Student: The target is large ribosomal subunit protein bL21 from Omnitrophica bacterium.

Target sequence: MFAVIELGGLQFKVSEGETIAANRLDYTPGQKITVEKVLLFSDGQEVKVGQPYLKDVEVKAEVVAHTRAPKVIAFKYRKRKDSAKTIGHRQDLTTIKIEKIAA

Starting minibinder: SESEYEGLSAAEKYRVGLRLAREVVRLENIGERLGLPASFFRKVDRALRVAIALAREPIAKYLAEYRRIVEEMREDVRRAQ

Modelled complex:
Amino acid sequence: MFAVIELGGLQFKVSEGETIAANRLDYTPGQKITVEKVLLFSDGQEVKVGQPYLKDVEVKAEVVAHTRAPKVIAFKYRKRKDSAKTIGHRQDLTTIKIEKIAA
Amino acid sequence: SESEYEGLSAAEKYRVGLRLAREVVRLENIGERLGLPASFFRKVDRALRVAIALAREPIAKYLAEYRRIVEEMREDVRRAQ
Repeated sequence: MFAVIELGGLQFKVSEGETIAANRLDYTPGQKITVEKVLLFSDGQEVKVGQPYLKDVEVKAEVVAHTRAPKVIAFKYRKRKDSAKTIGHRQDLTTIKIEKIAA
Repeated sequence: SESEYEGLSAAEKYRVGLRLAREVVRLENIGERLGLPASFFRKVDRALRVAIALAREPIAKYLAEYRRIVEEMREDVRRAQ
């Protein structure tokens, strides 16, 4: 049993108990949310696809934390030759635990 | 084919996308029973996104992408059997 949801402009295939990392969202850690954009639901046999979203499928989740992705290490040709420093870019993320999927 | 697909109504294209999503779910179930590696399930995720796109925003290029992904999945299943 799983759903495909949209959060922060990205799609996620999720099952109950799964934690996902979306782009930073304006929620407070510990906040309970109901996902508004449910694109697909399957119980392993049947499949429903939203037009544009499924209203009869409820996905409940809890916001776990705001965090940053691990650094993306880049060795650019233009780095200082005498430096071992890495210039990292880290994406701001919101981790969300899927607590319940009810169809 | 792409030409047959382009001639379908919006409702018919939605039903095609829904049928394709069901096919991916069946293949996922087979992959789970066979204990296939994570690479197969990443293909499942990609194929589901393409099938959803076909059901909602039917563009012929998604059909070709769907067929390519699913053929790879079917081959993974054949090798494991």

Every structure here, and every gain, loss or lack of change, is a computed estimate rather than a measurement.

What does the binder mutation I52T do?

Tutor: It reduces predicted binding. I52, on the binder's third helix, rests against the target's V4, L39 and L40. Threonine loses V4 and only grazes L39, L40 and V49. It is smaller and more polar, so it probably covers this hydrophobic patch less well. A salt bridge appears between binder R22 and target E46, but the starting sequence remains the working design.

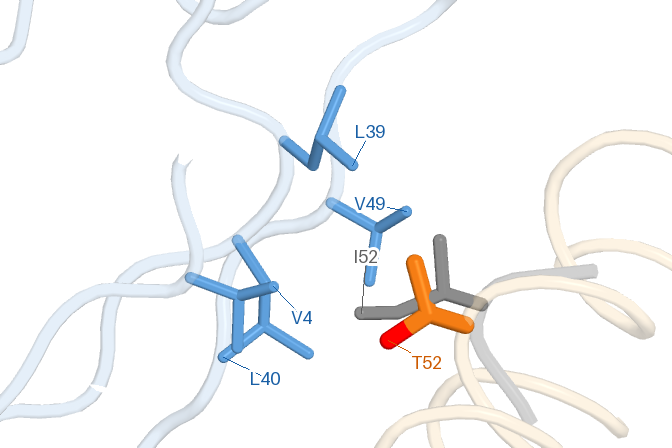
I52T beside target V4, L39, L40 and V49, with the old side chain in gray, the new one in orange and target residues in blue. The close-ups each come from a single predicted structure, whose polar contacts are dashed; only those that persist from model to model count as bonds in the text.

Student: How does S1G/D45N/R68E fare?

Tutor: Predicted binding is improved, and this candidate becomes the working design. Binder positions 1, in a loop, and 68, on the fourth helix, make no lasting contact with the target, while position 45 only brushes target K13 with either side chain. Elsewhere, binder L18 gains contact with target K48, and R22 pairs with target E46. The effect may be indirect, and no single mutation can take the credit.

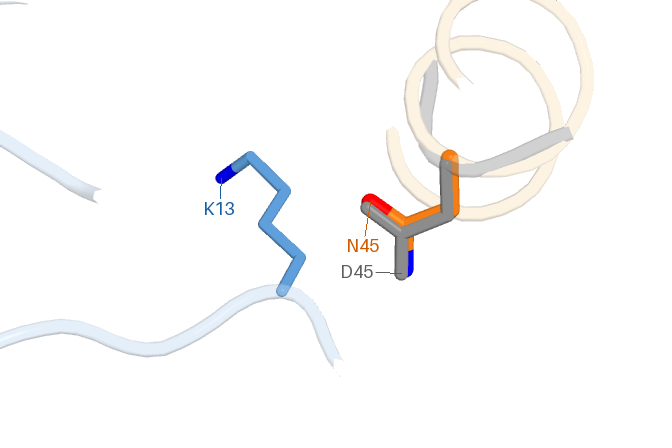
D45N on the binder, with target K13.

Student: What about E28K/I52R/R56G?

Tutor: By the model, it is far less likely to bind, and no reliable bound arrangement emerges. In the working design, E28 forms a salt bridge with target K13, I52 meets target V4 and L40, and R56 lies against target P52 and hydrogen-bonds to its backbone. Lysine could repel K13, arginine brings charge to a hydrophobic patch, and glycine removes a side chain and may loosen the helix. Any of these could contribute.

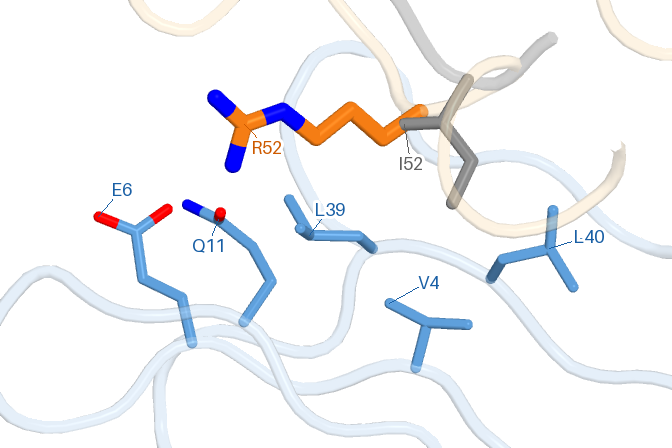
I52R, with target V4, E6, Q11, L39 and L40.

Student: And R49S?

Tutor: Predicted binding is unchanged. Arginine, on the third helix, only skims target Q11, whereas serine hydrogen-bonds to it. Such a bond may merely replace one to water, which would explain the lack of benefit. The working design keeps R49.

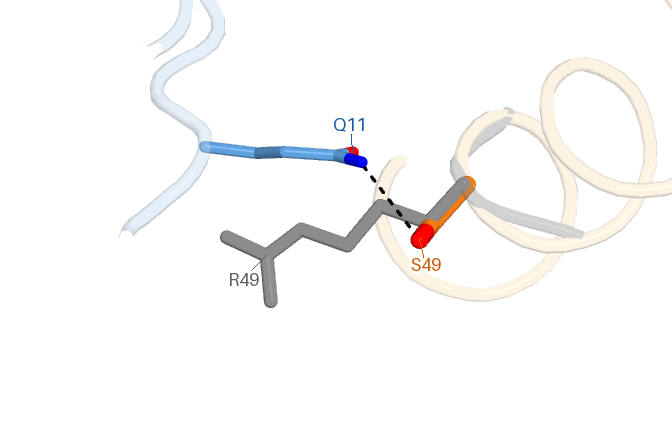
R49S, with target Q11.

Student: What happens with L18D/A21M/R49L?

Tutor: Predicted binding is greatly reduced. L18, on the second helix, lies along target V47, K48 and V49, while aspartate keeps only a faint touch on V49. M21 fits more closely against the target than alanine, meeting L40 and V49, and L49 settles against target Q11. However, binder Y14 loses its hydrogen bond to the target's V49 backbone, and V25 loses target G44. A charge beside those valines is a plausible cause, though crowding by methionine could also matter.

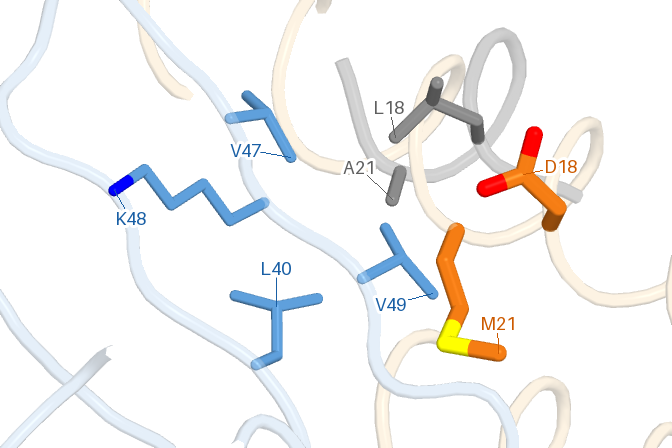
A21M and L18D, with target L40, V47, K48 and V49.

Student: Does S3E make a difference?

Tutor: It is predicted to be harmless, with no gain either. Position 3 is on the first helix, and neither serine nor glutamate engages the target, so the added charge has no partner there. S3 stays.

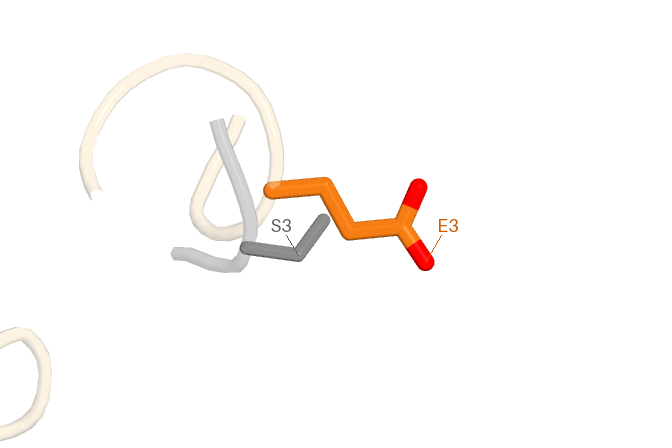
S3E, with no target residue near enough to be drawn.

Student: What does Y66L do?

Tutor: It is predicted to be helpful and joins the working design. Neither residue at this fourth-helix position has a persistent target contact. Elsewhere, binder L48 gains target L40, while Y14 stops resting against target V49, L18 leaves target K48, and R56 loses its hydrogen bond to the target's P52 backbone. These shifts don't clearly explain the gain. Leucine might alter how the binder's helices sit together, but that is a guess.

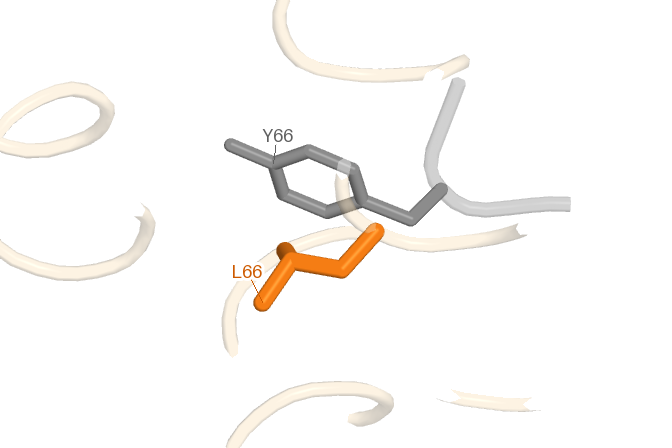
Y66L, with no target residue within drawing range.

Student: How about N45D/L63A/L66Y?

Tutor: This candidate is less likely to bind, by the model. It undoes two earlier mutations and shortens L63 on the fourth helix. Position 45 still only brushes target K13, and 63 and 66 stay off the interface. Binder Y14 regains target V49, but L48 loses target L40 and A55 loses target V49. The third helix may be seated less well, though the responsible mutation can't be singled out. N45, L63 and L66 stay.

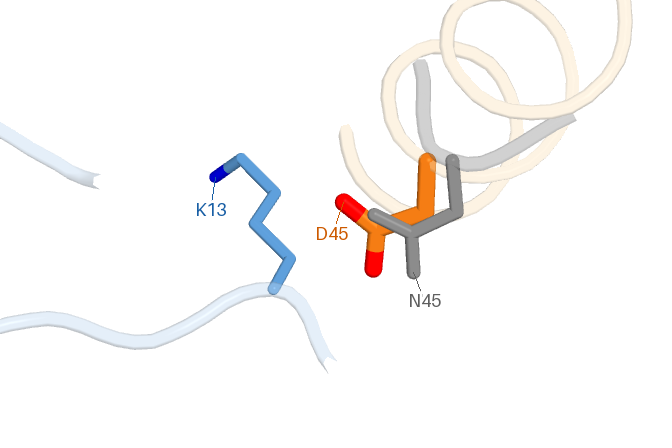
N45D, with target K13.

Student: What is the result for V25S?

Tutor: Predicted binding holds about level. V25, on the second helix, nestles against target F2, G44 and V47. Serine gives that up and hydrogen-bonds to target S42, while binder Y14 picks up target V49 and L48 picks up target V4. The gains seem to balance the loss, suggesting that this site accepts a small polar residue too. V25 is retained.

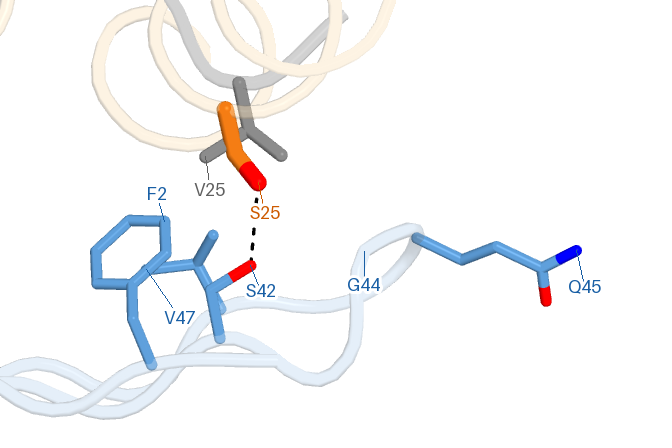
V25S, with target F2, S42, G44, Q45 and V47.

Student: And N29L?

Tutor: The mutation is predicted to be harmless. N29, further along that helix, hydrogen-bonds to the backbone of target G44. Leucine cannot make that bond but rests against the same glycine, and binder R56 loses its contact with target P52. The hydrogen bond appears replaceable, but with nothing gained, N29 stays.

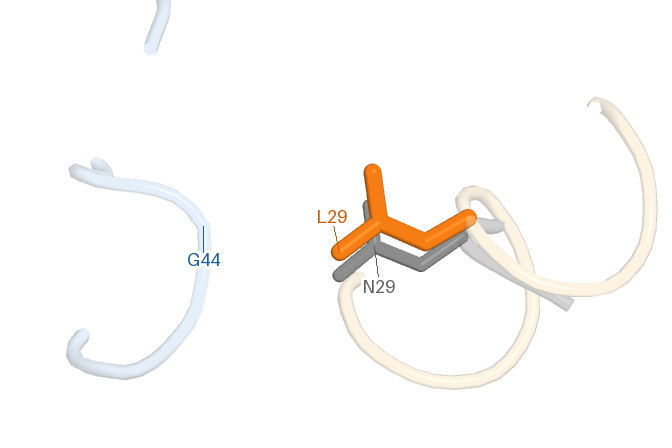
N29L, with target G44.

Student: What does R22L give?

Tutor: Essentially no change in predicted binding. R22, also on the second helix, forms a salt bridge with target E46 and leans on target V47. Leucine lies against both without the charge pairing. Binder Y14 gains target V49, and L48 loses target L40. Covering this surface may be worth about as much as the salt bridge. The working design keeps R22.

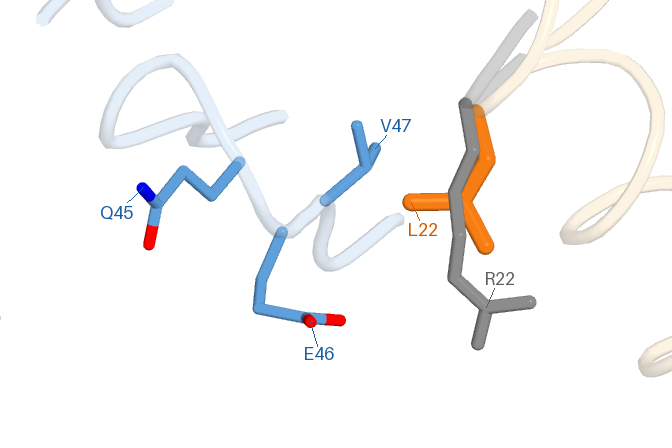
R22L, with target Q45, E46 and V47.

Student: How does E28D/L48F/I52V compare?

Tutor: Predicted binding is reduced. D28 preserves the salt bridge to target K13, and F48, on the third helix, meets target F2, K13 and L40 just as leucine does. V52 keeps target L39 and L40 but no longer reaches V4, and binder R56 loses target P52. The missing V4 contact echoes I52T, hinting that reach matters as well as hydrophobicity, although the other two mutations could share the blame.

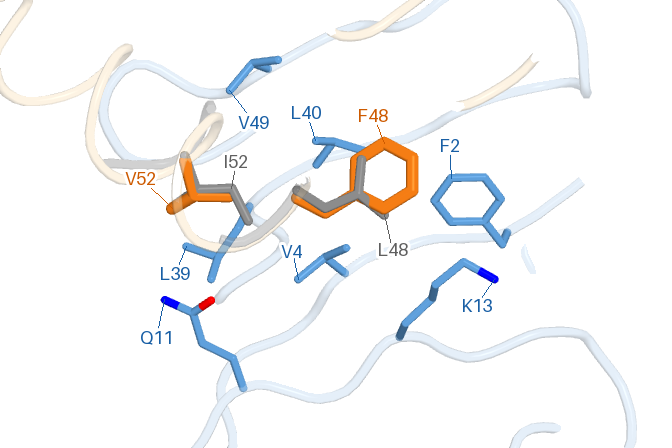
I52V and L48F, with target F2, V4, Q11, K13, L39, L40 and V49.

Student: What about V25F/E28P/L48F?

Tutor: It is predicted to be very harmful, and the binder cannot be placed on the target with confidence. V25 and L48 both contact target F2 in the working design, so enlarging both might crowd that spot. Proline removes E28's salt bridge to target K13 and may distort the second helix. Without a dependable structure, these remain possibilities.

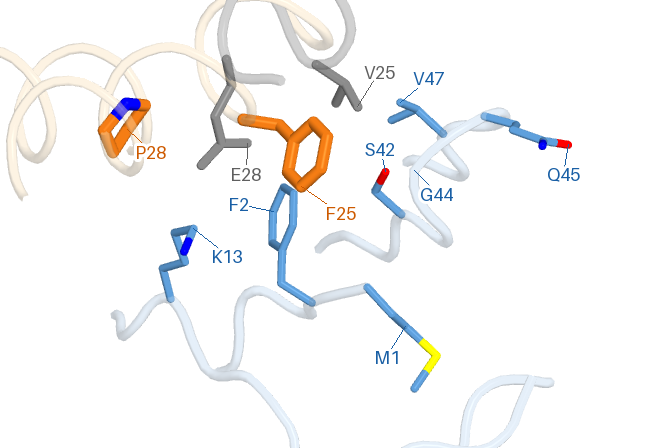
V25F and E28P, with target M1, F2, K13, S42, G44, Q45 and V47.

Student: What happens with A51Y?

Tutor: Predicted binding is about the same. Alanine, on the third helix, hardly reaches target V49, while tyrosine presses against both V49 and L40. Meanwhile, binder Y14 loses target Q51 and its hydrogen bond to the V49 backbone, and R22 loses target V47. The ring seems to add contact at the second helix's expense. A51 stays.

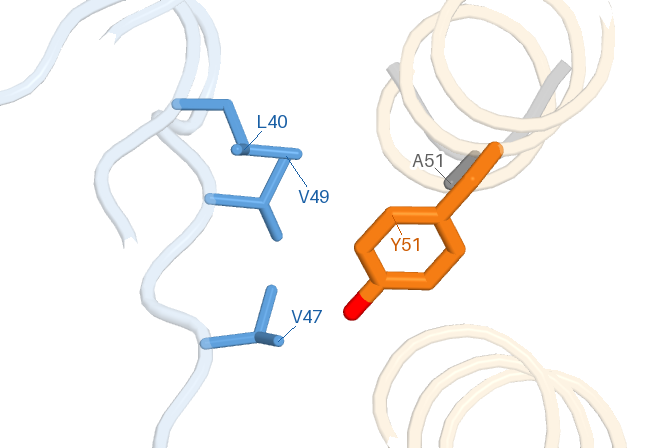
A51Y, with target L40, V47 and V49.

Student: And R49K/I52S/A55Q?

Tutor: By the model, it is much less likely to bind. K49 skims target Q11 as arginine does. Q55 keeps alanine's contact with target V49 and adds G50. S52 holds only target L39, giving up V4 and L40, and binder L48 loses L40 too. Uncovering the hydrophobic patch is the likeliest reason, consistent with the other substitutions at 52, but glutamine's bulk may contribute.

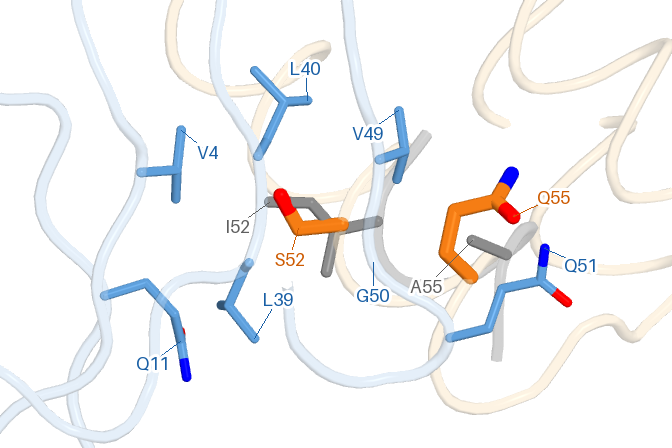
A55Q and I52S, with target V4, Q11, L39, L40, V49, G50 and Q51.

Student: What does R56K do?

Tutor: It leaves predicted binding unchanged. In the working design, R56 on the third helix forms a salt bridge with target E6 and lies against target P52. Lysine keeps the proline contact without the bridge, which suggests that the pairing adds little. R56 is kept.

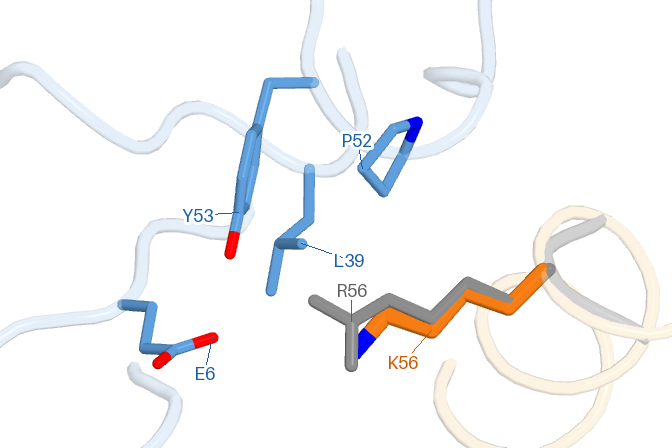
R56K, with target E6, L39, P52 and Y53.

Student: How does V25P/E28D/R49E fare?

Tutor: The combination is predicted to be harmful. P25 keeps valine's contacts with target F2, G44 and V47 and adds S42, D28 still pairs with target K13, and E49 falls away from target Q11. Along the second helix, Y14 and N29 lose their hydrogen bonds to the backbone of target V49 and G44, respectively, and R22 loses target V47. Proline may bend that helix out of position, though its effect isn't isolated.

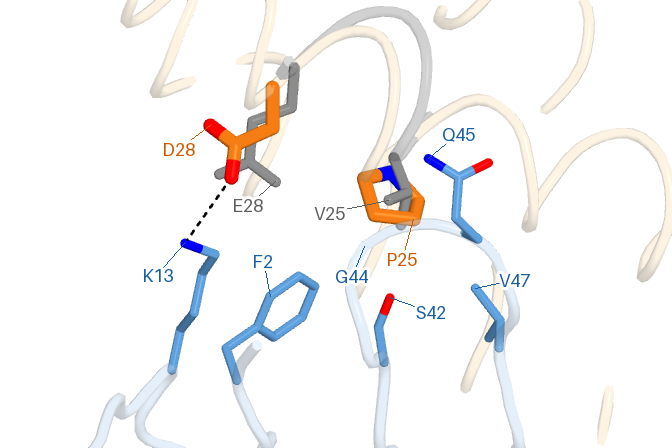
V25P and E28D, with target F2, K13, S42, G44, Q45 and V47.

Student: Which design comes out best overall?

Tutor: The working design carrying S1G/D45N/Y66L/R68E. Its predicted binding is greatly improved over the start, and its interface is modelled with confidence, even though none of those mutations makes a substantial target contact itself.

Final sequence: GESEYEGLSAAEKYRVGLRLAREVVRLENIGERLGLPASFFRKVNRALRVAIALAREPIAKYLAELREIVEEMREDVRRAQ

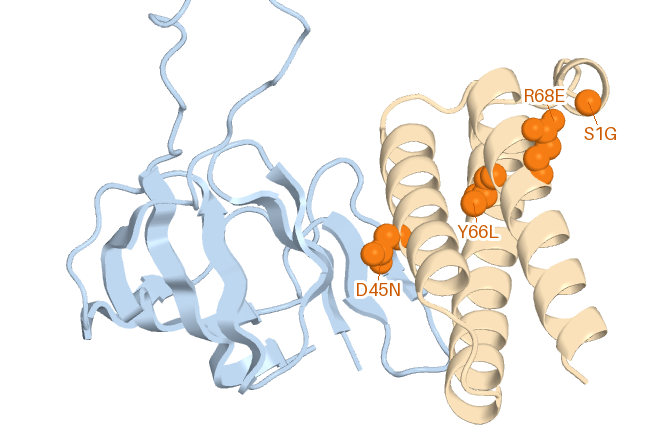
The final complex, with the target in pale blue, the binder in pale orange and side chains that differ from the start as orange spheres.

Student: So what does this target want from a binder?

Tutor: The predictions favor hydrophobic coverage of its strands by the binder's second and third helices. The clearest preference is isoleucine at 52, spanning target V4, L39 and L40. Around it, L48 covers target F2, K13 and L40, A55 meets V49, and L18 and V25 cover V47. Polar contacts border this core: Y14 and N29 bond to the target backbone, while R22, E28 and R56 pair with target E46, K13 and E6.

Several positions are flexible in the model. Taken singly, leucine at 22 or 29, serine at 25 or 49, tyrosine at 51 and lysine at 56 are all tolerated, yet none helps. Away from the interface, leucine is favored over tyrosine at 66.

The predictions argue against smaller or polar residues at 52. More tentatively, since these appear only in combinations, they disfavor a negative charge at 18, replacing the glutamate at 28, proline within the second helix, and bulky rings at both 25 and 48.